The starting design is a 72-residue minibinder modelled against a quinate/shikimate 5-dehydrogenase/glutamyl-tRNA reductase domain-containing protein from the fungal group leotiomyceta. It lays its fourth strand alongside a strand of the target, while side chains from its sheet and first helix rest against a neighbouring target helix. All structures and binding effects described here come from computation, and none has been measured in an experiment.

Target sequence: MENVQILGNDVIYDMLINLTKDEVITFQHIIEQTFEDFSVGGERQYQPNPSATSRPNGQRTLFRPFTSDSSVGAKFVVEPAPRPDGTKDPLHGILILADGQGNVTGVLGAEEVTGYRTSMNVMVPFSWRKHVDNIVIFGGGMQALWHTRLILTLRGSEVKTIAYINPVKDQIDGLIIKISKENEARWKSSCSFHFINTTSPDFQQQIEARLSDIDCVFCTTPSRKPLFPARYLTQQRSDGRHPLISAIGSWQSDMIKLDPSLLHHAITTDSGYNPASGEARGVVLVDDRDYALENSGEVVQSKIKAEDMVELGHIVALRKGRTQPLNEKHVEDTNRFISEGFVVYKSIGVSLTDLTAGNAILTLAQKKQHRL

Starting binder sequence: SEPIETLEAKGIKFDFYPGFAEVTYESGSKIELDLGNFAAFVLVVELSDLPDEEKKELIEQIREIVEKELSQ

Where the strands meet, the backbone of binder K30 hydrogen-bonds to that of target F193. Binder S29 lies against target S190 and bonds to the backbone of C191, and binder I31 touches target I176 and F193. Just before this strand, binder Y25, E26 and S27 gather around target E184, with S27 also reaching target K188 and S189.

Along the target helix, binder D34 meets K169, binder L33 meets D173, and binder N37 hydrogen-bonds to D170 and D173. The binder's first helix sets L43 and V44 against target I177, and L47 against target K181.

Each variant is compared with the template, meaning the best design up to that point.

## S29W

What happens when S29, on the binder's fourth strand, becomes tryptophan?

S29W is strongly disfavored by the calculation. Serine fits against target S190 and hydrogen-bonds to the backbone of C191, whereas the tryptophan variant cannot be placed on the target with confidence. A large ring system probably has too little room where the chains run so close, and it also removes the serine hydroxyl. The starting design remains the template.

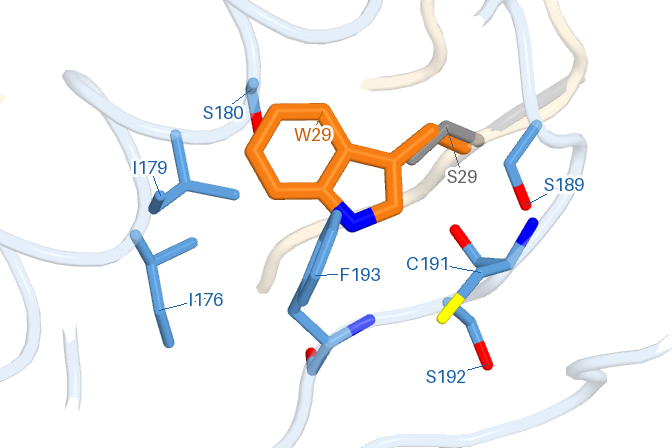
S29W is laid onto the earlier design's pose, with the old side chain gray, the new one orange and target residues, including S189, C191 and F193, blue. Dashes in these pictures mark polar contacts in a single prediction; the text goes by what most predictions agree on, which may be fewer bonds.

## E26I

How does the binder fare with isoleucine in place of its loop residue E26?

E26I is predicted to be harmful and is not kept. Both residues make the same backbone hydrogen bond to target E184, so the contacts do not explain the loss. One possibility is that a nonpolar, β-branched side chain suits this loop less well than a flexible, charged one.

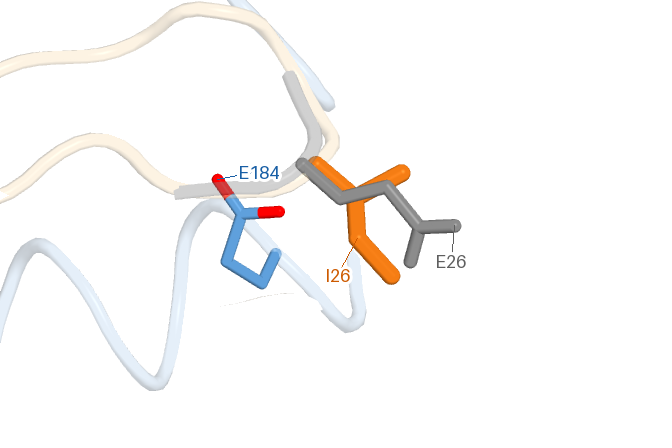
E26I is shown beside target E184.

## Y25L

What does leucine do in place of Y25, on the binder's third strand?

The calculation heavily disfavors Y25L. Tyrosine rests against target S180 and E184, and with leucine no reliable arrangement of the complex emerges. Leucine is shorter and has neither a flat ring nor a polar group, so it may be a poor match for this polar stretch of the target helix. Y25 stays.

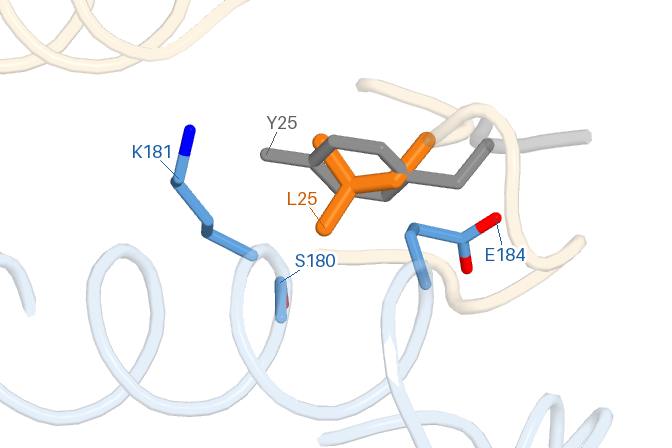
Y25L is overlaid on the earlier design's pose, near target S180, K181 and E184.

## S29F

Back at binder position 29, what is the effect of phenylalanine?

S29F is predicted to be very harmful, and the template keeps its serine. In place of the defined contacts with target S190 and C191, the variant has only an uncertain position on the target. Phenylalanine is smaller than tryptophan, yet the two fare alike, which suggests that the site needs a small side chain, a hydroxyl or both.

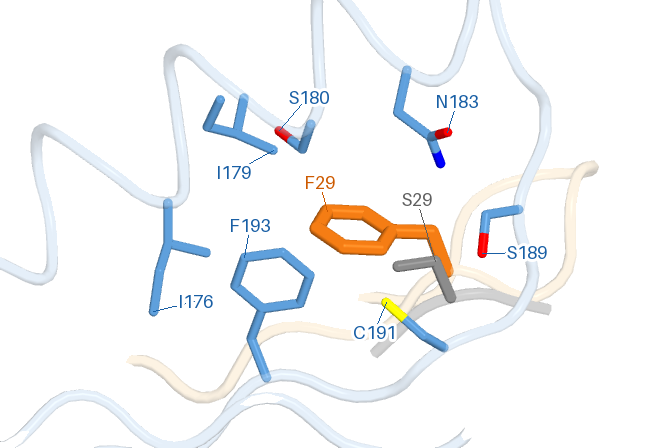
S29F appears among target residues that include I176, I179, C191 and F193.

## K56E

What follows from reversing the charge of K56, in the binder's second helix?

K56E is predicted to be harmless, but it offers no gain and is not carried forward. Neither lysine nor glutamate keeps up a contact with the target here, which probably explains why the sign of the charge matters so little.

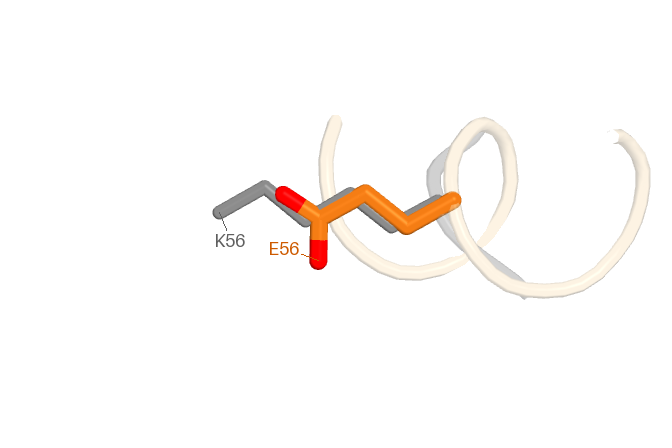
K56E is shown with no target residue close enough to be drawn.

## K30E

And what does the same reversal do at K30, on the binder's fourth strand?

K30E is strongly disfavored by the calculation, so lysine remains. In the template, K30 pairs backbone to backbone with target F193, while the variant finds no dependable placement. Glutamate has the same backbone groups, so that bond alone cannot account for the result. The new charge may be unwelcome in these surroundings, or it may unsettle the strand that has to pair with the target.

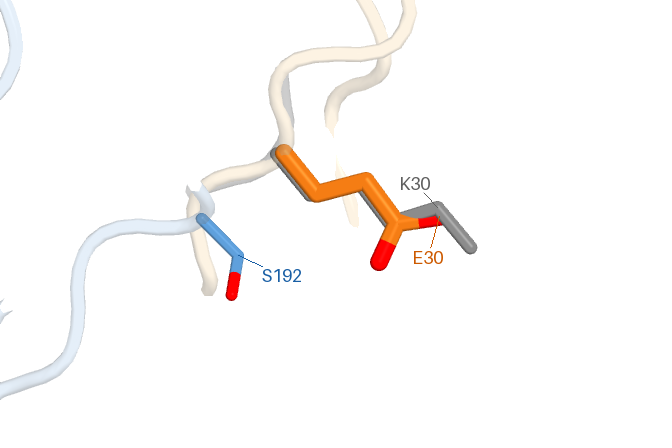
K30E is drawn next to target S192.

## I31F

What comes of exchanging the binder's next strand residue, I31, for phenylalanine?

The calculation strongly favors I31F, and this variant becomes the template. Isoleucine touches target I176 and F193. Phenylalanine keeps those contacts and extends to I177 and S180, and binder K30 now also lies against target S192. The larger ring seems to fill the mostly nonpolar space between the target's helix and strand more completely, which may also seat the paired strands better.

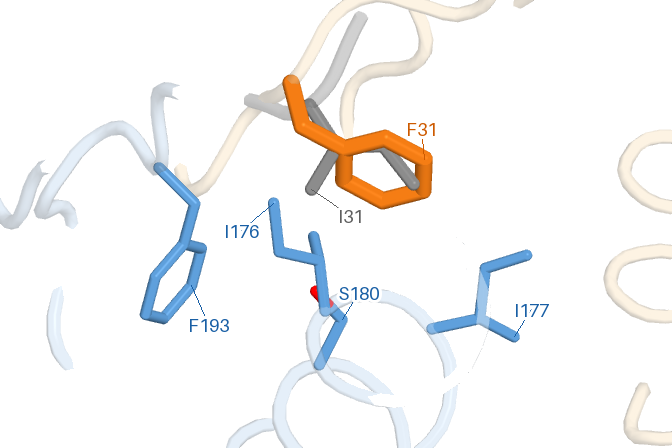
I31F is shown with target I176, I177, S180 and F193.

## F31D

How does aspartate compare with phenylalanine at binder position 31?

F31D is predicted to be severely harmful and is dropped. The template's ring lies among target I176, I177, S180 and F193, but the aspartate variant gives no trustworthy model of the complex. A short carboxylate would probably leave this space underfilled, and burying a charge among nonpolar side chains costs it its favorable contact with water.

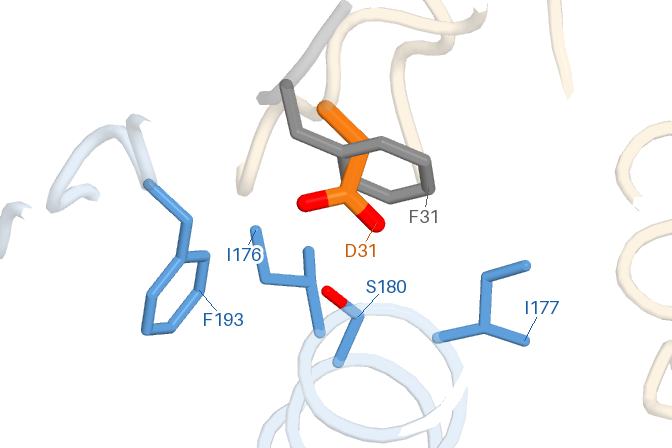
F31D is superimposed on the earlier design's pose, with target I176, I177, S180 and F193.

## N37S

What happens when the binder's loop residue N37 is shortened to serine?

N37S is predicted to be helpful, and it joins I31F in the template. Asparagine hydrogen-bonds to target D170 and D173, whereas serine only grazes K169 and D173, so the contacts offer no direct reason for the gain. Exposed hydrogen bonds often add little because water competes for them, and a smaller residue may let the loop sit more comfortably.

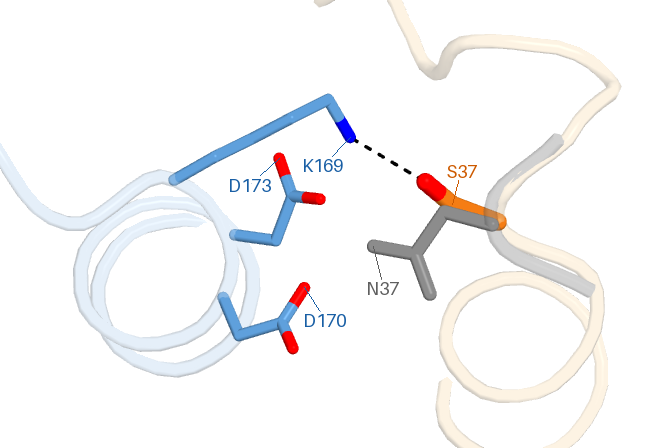
N37S is seen alongside target K169, D170 and D173.

## F31I

With S37 in place, what is the effect of returning binder position 31 to isoleucine?

F31I is sharply disfavored by the calculation, and phenylalanine is retained. Isoleucine still touches target I176 and F193 but no longer reaches I177 or S180. Binder K30 also loses its backbone pairing with target C191 and its contact with S192. This supports the inference that the ring both fills its own site and helps hold the adjoining strand against the target.

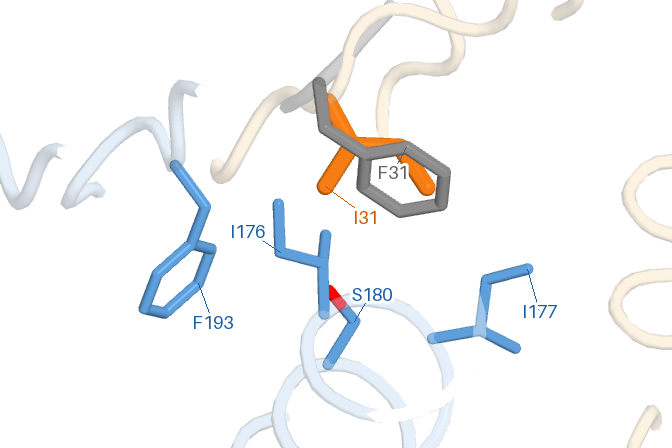
F31I is displayed with target I176, I177, S180 and F193.

## K68E

How does the design respond to glutamate at K68, near the end of the binder's second helix?

The calculation is essentially indifferent to K68E, and the template is unchanged. As at position 56, there is no lasting contact with the target before or after the replacement, so this part of the binder appears to lie outside the interface.

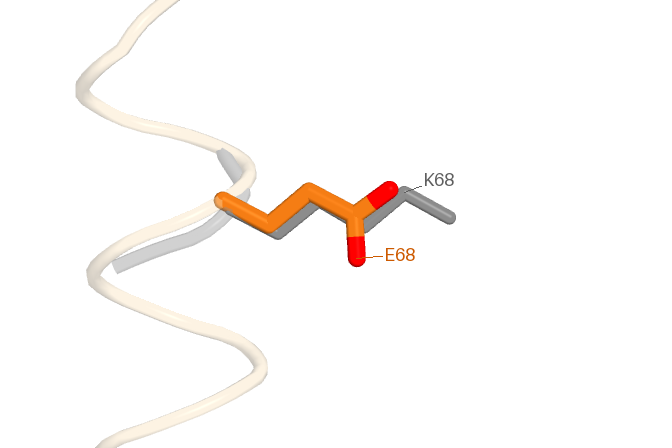
K68E is pictured without target residues, as none is near enough to be drawn.

## L47N

What does asparagine do in place of L47, in the binder's first helix?

L47N is favored by the calculation and is carried forward. In the current template, leucine makes a backbone hydrogen bond to target K181. Asparagine preserves the bond and also rests against that lysine. The gain comes even though binder F31 loses touch with target S180 and binder D49 loses a salt bridge to K181. A polar amide may be a better neighbour than leucine for the charged lysine, although these mixed changes leave the cause uncertain.

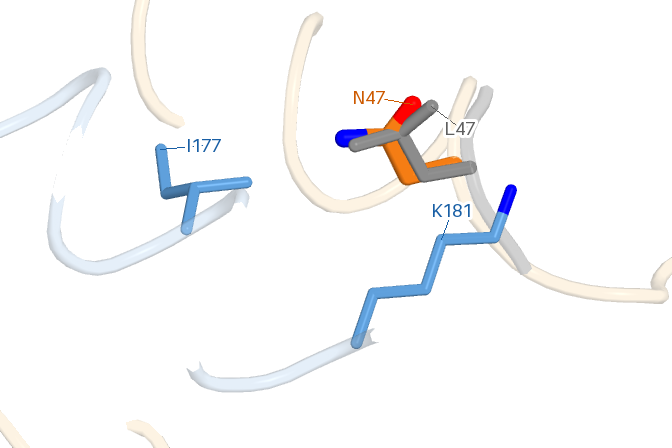
L47N is shown near target I177 and K181.

## Y25N

What is the result of placing asparagine at binder position 25?

Y25N is predicted to be harmful, so tyrosine stays. Asparagine still touches target E184 and trades the tyrosine's packing against S180 for a hydrogen bond. Binder F31 regains contact with S180, while binder A40 loses contact with target D173. Taken with Y25L, this suggests that the site benefits from tyrosine's combination of a broad ring and a polar tip, which neither smaller residue supplies.

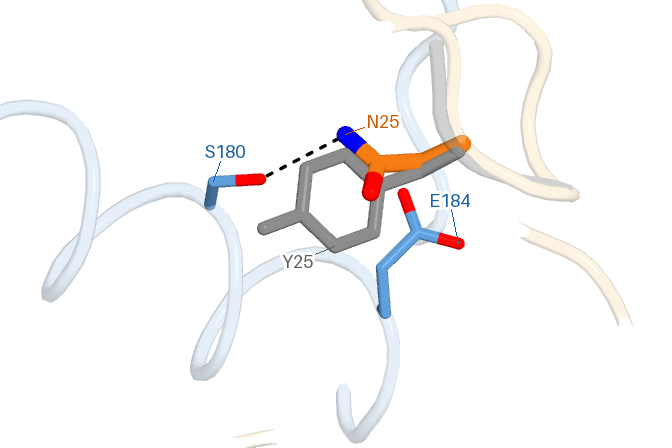
Y25N appears with target S180 and E184.

## D34E

What happens when D34, on the binder's fourth strand, is lengthened to glutamate?

D34E is predicted to be harmless, with no clear benefit, and is not adopted. Aspartate lies against target K169 and forms a salt bridge with it, while glutamate keeps the contact without the bridge. That ion pair therefore seems to add little to the predicted binding.

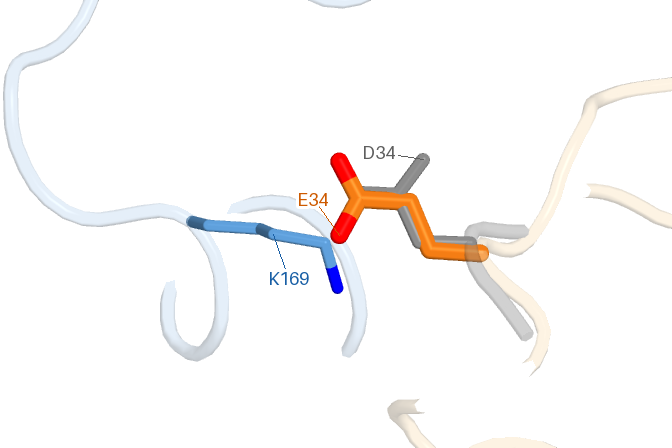
D34E is drawn beside target K169.

## The resulting design

The best design overall carries I31F/N37S/L47N. The calculation strongly favors it over the starting design, and its interface is predicted with confidence.

Final binder sequence: SEPIETLEAKGIKFDFYPGFAEVTYESGSKFELDLGSFAAFVLVVENSDLPDEEKKELIEQIREIVEKELSQ

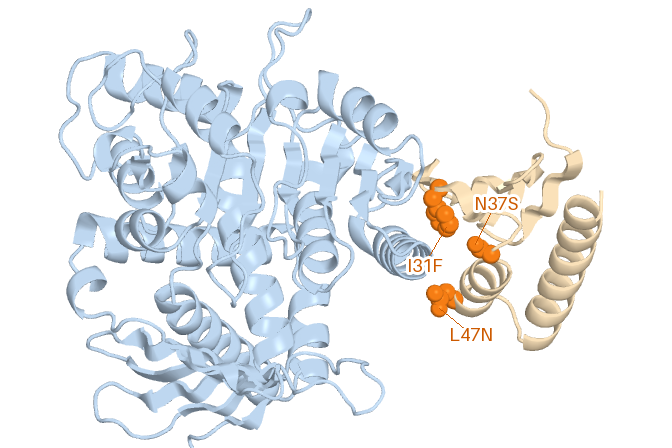
The whole final complex is shown with the target pale blue, the binder pale orange and the side chains that differ from the start as orange spheres.

## What this target wants

The predictions favor a binder strand that pairs through the backbone of K30 with target C191 and F193, followed by phenylalanine at position 31 against target I176, I177 and F193. Nearby, they favor a small serine at binder position 29 and tyrosine at 25, which join binder S27 around target E184.

On the binder's first helix, A40 meets target D173 and the nonpolar L43 and V44 cover I177, although no variant probes these positions. Asparagine is preferred to leucine at binder position 47, beside target K181, and serine to asparagine at 37.

The binder replacements predicted to be worth avoiding are bulky aromatics at 29, glutamate at 30, aspartate or the smaller isoleucine at 31, leucine or asparagine at 25, and isoleucine at 26. Glutamate at 34, 56 or 68 is expected to make little difference.